# Shaping a minibinder against a bacterial FtsJ methyltransferase domain

The starting design, a 68-residue minibinder, rests two helices and an edge strand against a bacterial ribosomal RNA methyltransferase FtsJ domain-containing protein. All structures and binding outcomes here are computed estimates, not measurements.

Target: MDRTNVRYVEQLPEELDLATIDTSFISLKLTLPAARRWLRPGGHIVSLVKPQFEAGREQVGKGGVVRDPAVHRAVLLELLAWGEAQGLGPQGLIRSPITGPAGNVEFLAHWRPGAETEIDGPRLVEICLES

Starting design: MNPLIIIKAKDDDDDDDDVKEELKKFKDILKELIKKEKANPNSPAFKQLKKLLSLIINPPRRAYIFRI

This is the structural model for those sequences.
């Protein structure tokens, strides 16, 4: 486990313009609010969505791979609806052409906290799963 | 007890290990998607891909990478 620590001040003297998230073993429902706290108004978050870390334990197949497109759909729909409800301002969702090491399909989501949702989430999810 | 690893990516020469690899991953994903969408440059997907690539290739001064 990598324990590289970055010191940061108790006050938030740095307001981020951009945060990128590529985390394992933790849901974006935890990391997105954390990243938002440090963003300036109008800042961006680009997050890699890894279904194996968002789905329920019973929905993850052997070897930690989510292969069922219905599980992919459910994860993406729930994440986008949750993020909109949190005010994270979902702006886009695309499927990664590159899979994880075990073959997990991954997605990339774009957020602008405080902005209005600019997407039709269900439509984008279907597009991601078809191509 | 620090649950997050924060890496600043702007003009730092520390981009030869984890930072470089993670930014490269995002860049590679976006470049491949842009190649696929070139035929439809007015589509919302293409416009969003270009916006995201611009943010990653030329990150603003205060860009962070969140890792656990």

The binder's first helix covers a largely nonpolar surface that includes target Val46 and Leu108. Its second helix reaches target His44, Ile94 and His110, and its second strand pairs with the target's backbone from Asp17 to Asp22.

Each step is compared with the working design, the best so far. Residues are the binder's unless marked as the target's.

## Step 1

Q: What does L49V do?

A: Predicted binding is about the same, so the working design stays. Leu49, in the second helix, packs against target Ile94, which the shorter valine only grazes. The pose shifts and Leu30 replaces Ile29 against target Leu108, perhaps compensating.

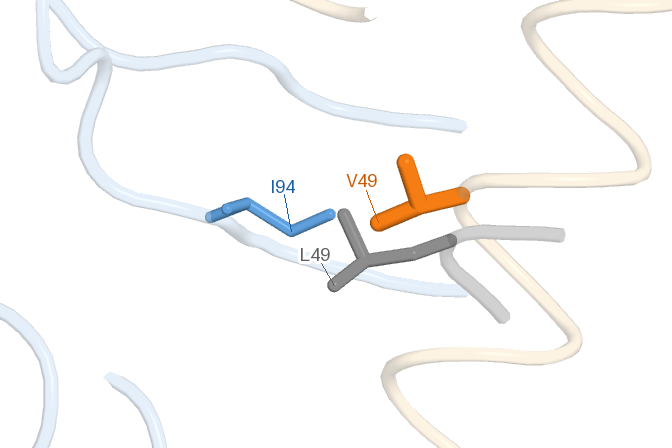
L49V beside target Ile94, with the old side chain gray, the new one orange and target residues blue. These views use one predicted model apiece and draw its polar contacts as dashes; the description keeps to bonds found in a majority of the models.

## Step 2

Q: How does I29L+P44L+R67S fare?

A: It ranks lower and is dropped. Ile29, in the first helix, touches target Ser96, Pro97 and Leu108, while Pro44 and Arg67 have little or no contact. That makes I29L the likeliest cause, though the variant has no reliable pose to inspect.

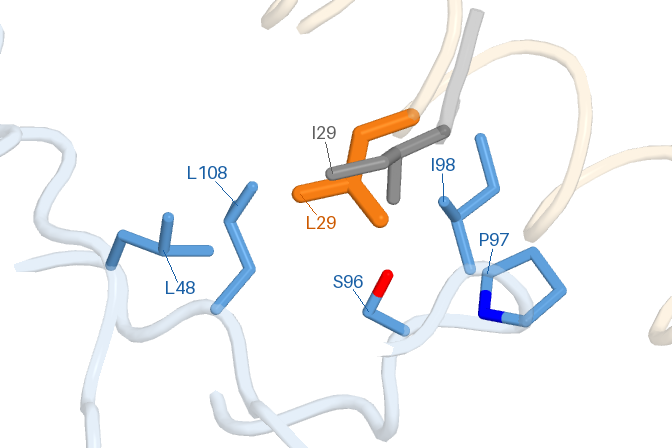
I29L overlaid on the earlier pose, near target Ser96, Pro97 and Leu108.

## Step 3

Q: What follows from I29M+A39G?

A: Predicted binding is weaker, with no dependable pose, and the pair is discarded. Flexible methionine may fill Ile29's site less well, but glycine could also loosen the loop at position 39, away from the interface.

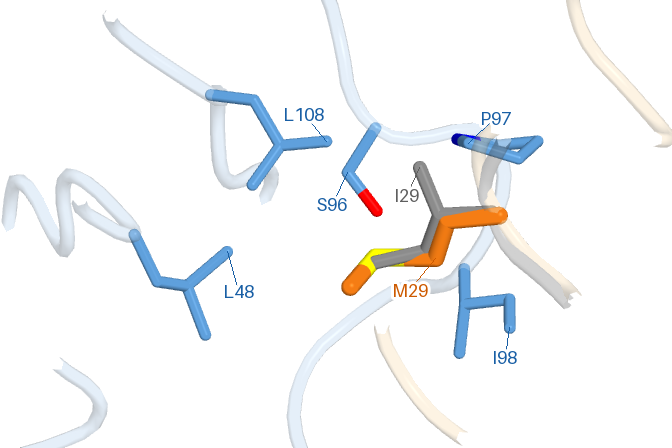
I29M near target Ser96, Pro97 and Leu108.

## Step 4

Q: What about I6K+P44L+K51E+Y64A?

A: The ranking hardly moves, and the working design stands. Like the tyrosine before it, Ala64 touches target Leu16 and pairs with Leu18. In the shifted pose it also hydrogen-bonds to target Thr20, so the ring seems dispensable. Positions 6 and 44 remain unengaged, and Glu51 only brushes target His44.

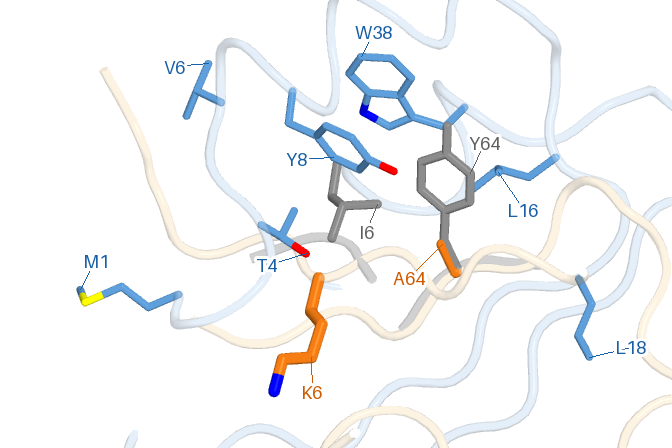
Y64A and I6K, with target residues including Val6, Leu16 and Leu18.

## Step 5

Q: How does A63I+Y64F+R67S+I68N compare?

A: Predicted binding is stronger, and this becomes the working design. Ile63 packs against target Leu18, which alanine scarcely reached. Phe64 adds nonpolar contact with target Ala19, Ala35 and Trp38, plus backbone pairing with Thr20. Asn68 trades target Ile26 for Thr23 and a hydrogen bond to the Ser24 backbone, while position 67 stays marginal. The strand appears better seated in the shifted pose, though no single substitution can claim the gain.

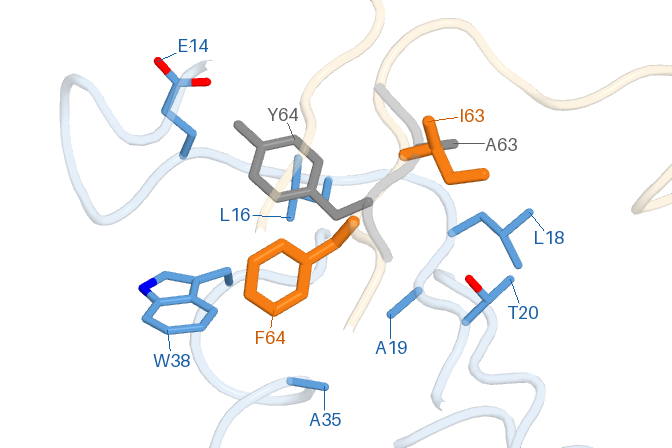
Y64F and A63I near target Leu16, Leu18, Ala35 and Trp38.

## Step 6

Q: What does I29L do alone?

A: The design ranks far lower and loses any reliable pose, so Ile29 stays. It sits against target Ser96, Ile98 and Leu108. Leucine is equally large but branches farther from the backbone, suggesting that this site needs shape as well as hydrophobicity.

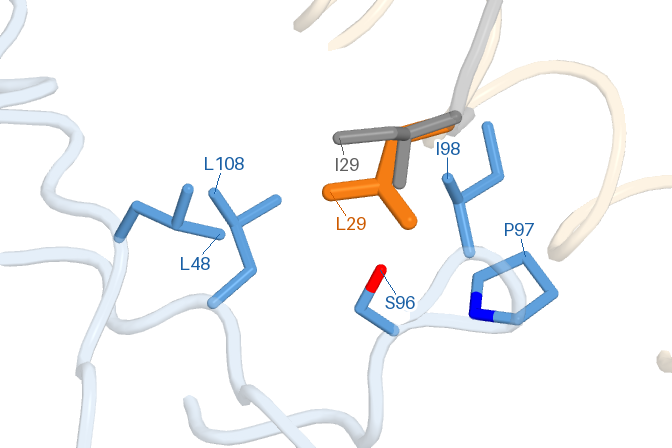
I29L near target Ser96, Ile98 and Leu108.

## Step 7

Q: What comes of F26Q+L33M+L55R+N68Y?

A: Predicted binding is much weaker, no convincing pose emerges, and the set is dropped. Phe26 covers target Val46, Leu48 and Leu108, a greasy patch that polar glutamine probably suits poorly. But Leu33 against target Ile94 and Pro97, Leu55 against target His44, and the hydrogen-bonding Asn68 are all replaced too, so the cause is unresolved.

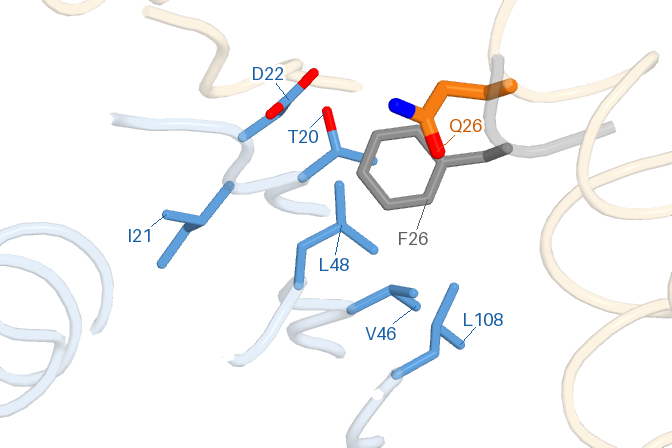
F26Q overlaid on the earlier pose, near target Val46, Leu48 and Leu108.

## Step 8

Q: How does the second helix take L49V+L55M+I56R?

A: The variant ranks far lower, without a trustworthy pose, and is set aside. L49V was neutral earlier, which points toward the other substitutions. Methionine may disturb Leu55's fit against target His44, or arginine may force a charge near target Leu18, which Ile56 lightly touches.

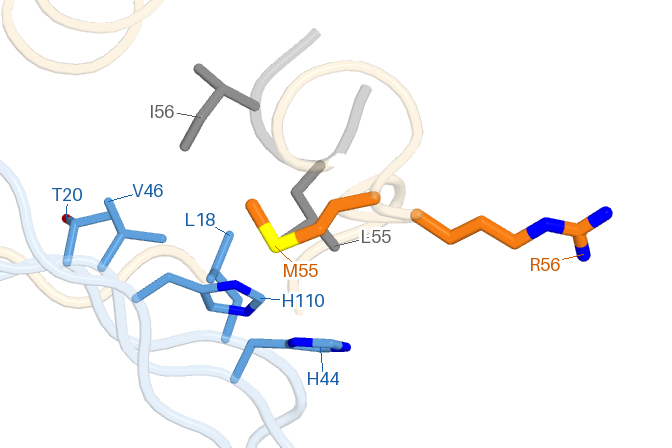
L55M and I56R overlaid on the earlier pose, near target Leu18, His44 and His110.

## Step 9

Q: What is the effect of E22M+L49S?

A: It ranks higher and is carried forward. Position 22 has no steady contact before or after, and Ser49 gives up most of leucine's packing on target Ile94, so direct contacts do not explain the gain. The second helix may settle better: Pro44, Gln48 and Leu52 now meet target Leu124, Ile94 and Val46, respectively. Removing glutamate could also ease repulsion from target Asp22.

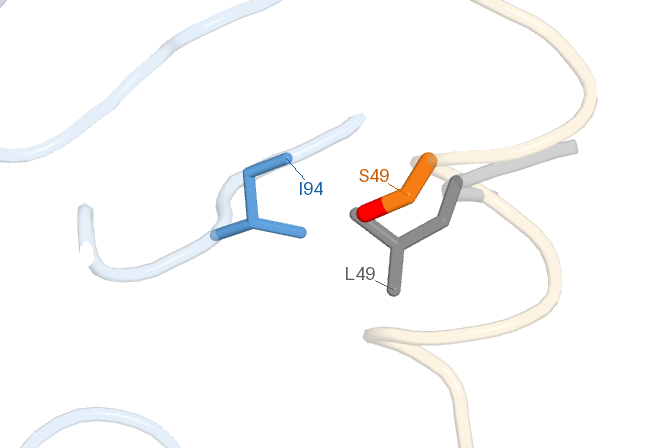
L49S beside target Ile94.

## Step 10

Q: What happens with F64A?

A: Predicted binding strengthens, and Ala64 joins the working design. It loses the ring's packing on target Leu16 and Trp38 but keeps Ala19 and the backbone bonds to Leu18 and Thr20. Pro3 now reaches target Trp38, and Ile5 reaches target Leu16, so the smaller side chain may make room for the binder's N-terminus.

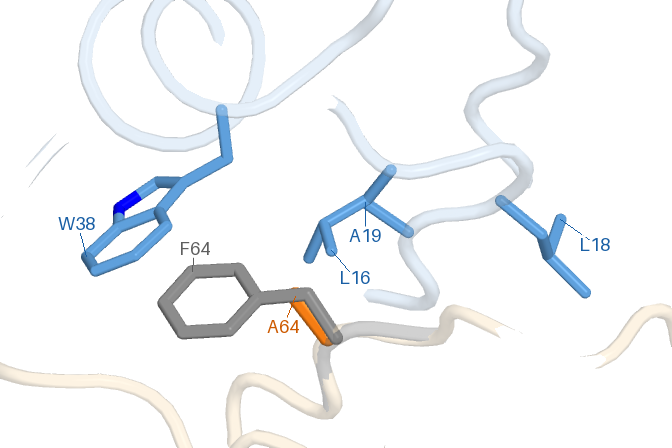
F64A near target Leu16, Ala19 and Trp38.

## Step 11

Q: What does P3L change?

A: Predicted binding weakens, so Pro3 is kept. Proline packs against target Trp38, whereas leucine only skims target Thr23. The N-terminal loop rearranges, with Ile7 taking over target Trp38 and Ile5 leaving target Leu16. Proline's rigidity may have held it in a better position.

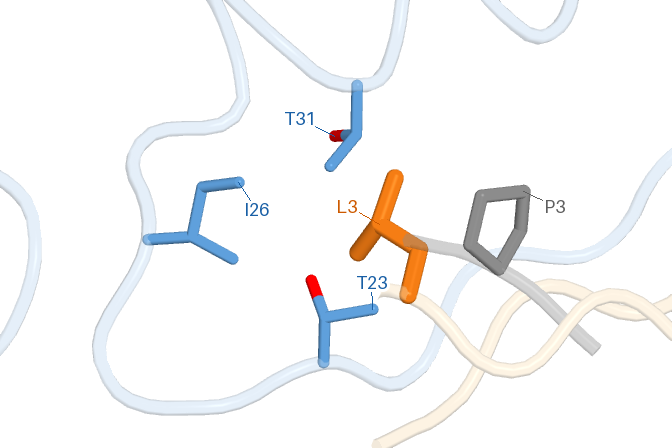
P3L, with the old binder overlaid on the new pose, near target Thr23, Ile26 and Thr31.

## Step 12

Q: Where does D11L+A45P+L52M land?

A: It ranks higher and becomes the working design. Leu11 packs against target Leu12 and Pro13, where aspartate made no steady contact. Pro45 meets target Ile127, whereas alanine only grazed Ile94. Met52 extends beyond leucine's contact with target His110 to Gly92, Ile94 and Leu108. The pose shifts, and Ile7 pairs with the backbone of target Arg7. Broader nonpolar packing plausibly helps, but the individual contributions are unknown.

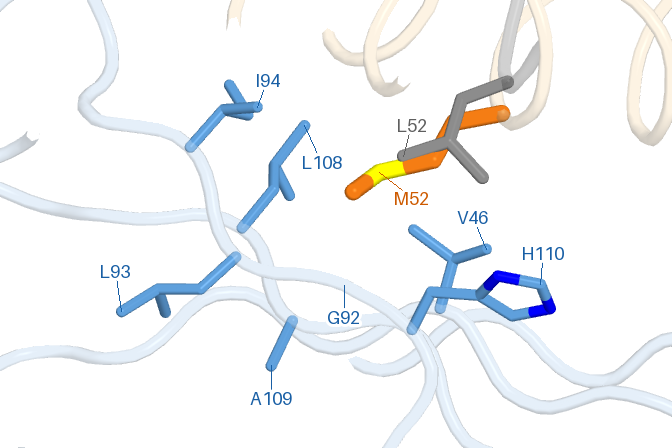
L52M near target Gly92, Ile94, Leu108 and His110.

## Step 13

Q: How does Q48M perform?

A: Predicted binding is weaker, and Gln48 remains. Both side chains pack against target Gly92 and Leu124, but only glutamine hydrogen-bonds to the backbone of target Leu93. Methionine's extra packing on target Leu93 and Ile94 apparently cannot replace that bond. Ile5 also loses its pairing with target Asn5.

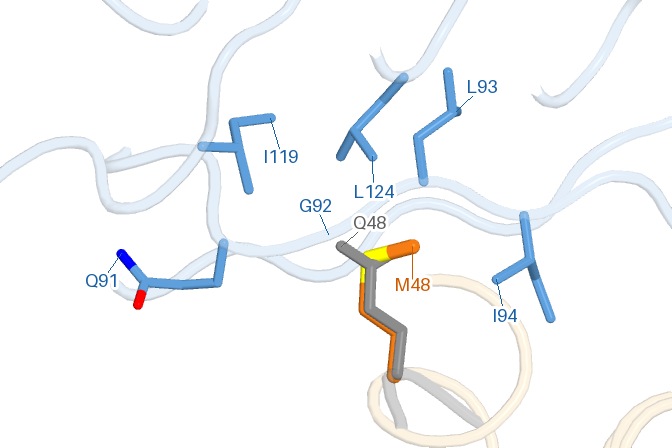
Q48M near target Gly92, Leu93, Ile94 and Leu124.

## Step 14

Q: What results from K8Q+L30E+L55K?

A: The design ranks much lower, has no reliable pose and is dropped. Lys8 has no steady contact, but Leu30 packs against target Leu108, and Leu55 against target His44 and His110. Burying charge at either leucine's site is probably costly.

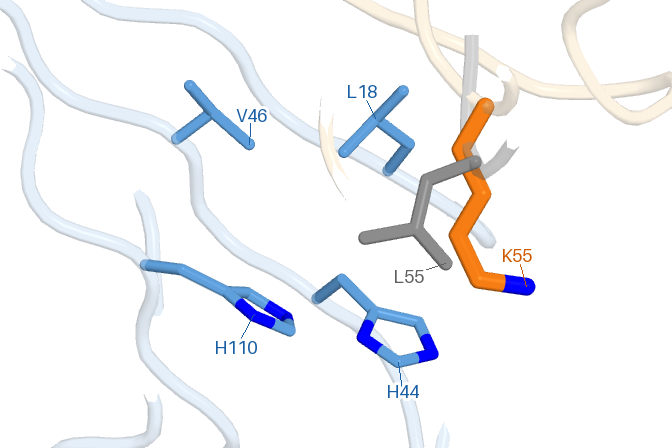
L55K near target His44, Val46 and His110.

## Step 15

Q: What does K8N+F26Y+L55A+N68H bring?

A: Predicted binding is far weaker, so none is kept. Tyr26 retains most of phenylalanine's contacts and hydrogen-bonds to the backbone of target Ile21. However, Ala55 loses target His110, His68 lacks asparagine's bond to target Ser24, and Asn8 only brushes the target. Ile5 and Ile7 also lose their backbone pairing. These losses may outweigh the new bond.

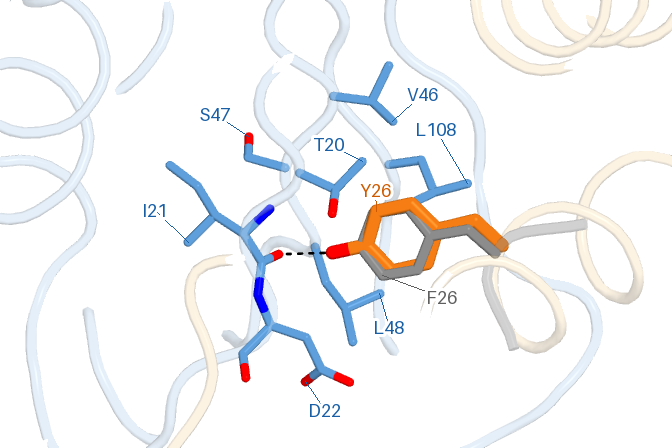
F26Y near target Ile21, Val46 and Leu108.

## Step 16

Q: How does I7W+D28I turn out?

A: It ranks lower and is discarded. Ile7 pairs with target Arg7 and packs against Thr23 and Ile26, whereas tryptophan only grazes target Met1 and Asp2. Ile5 loses its hold too. Ile28 improves on aspartate's faint contact with target Ile98, but apparently not enough to offset the displaced N-terminus.

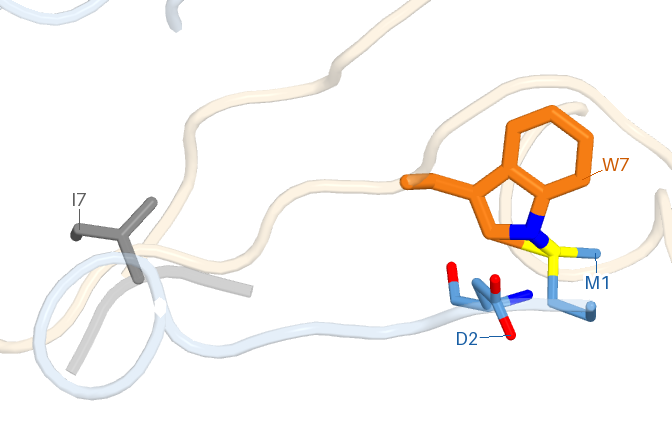
I7W, with the old binder overlaid on the new pose, near target Met1 and Asp2.

## The resulting design

The best design comes from step 12 and ranks far higher than the start, with a confidently predicted interface. It carries D11L+E22M+A45P+L49S+L52M+A63I+Y64A+R67S+I68N.

Final design: MNPLIIIKAKLDDDDDDDVKEMLKKFKDILKELIKKEKANPNSPPFKQSKKMLSLIINPPRRIAIFSN

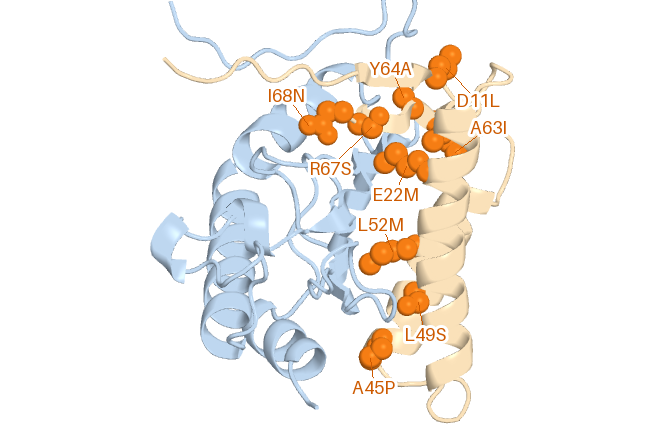
The final complex, with the target pale blue, the binder pale orange and side chains that differ from the start as orange spheres.

## What the target wants

The predictions favor nonpolar side chains over target Val46, Ile94, Leu108 and His110, supplied by Phe26, Ile29, Leu30, Leu33, Met52 and Leu55. The evidence is firmest for isoleucine at 29, since the others change only in combinations. Among polar contacts, they favor Gln48's hydrogen bond to target Leu93, and the best design retains Lys25's salt bridge with target Asp22.

They also favor backbone pairing along the target's Asp17 to Asp22 edge, with nonpolar Ile63, small Ala64, Phe66 against target Trp38, and hydrogen-bonding Asn68 beyond. Ile5, Ile7 and Leu11 grip the target's N-terminal stretch, while position 49 can be small.

The changes to avoid are leucine at 3 or 29 and methionine at 48. Less certainly, the predictions disfavor glutamine at 26, charge at 30, 55 or 56, and a bulky ring at 7.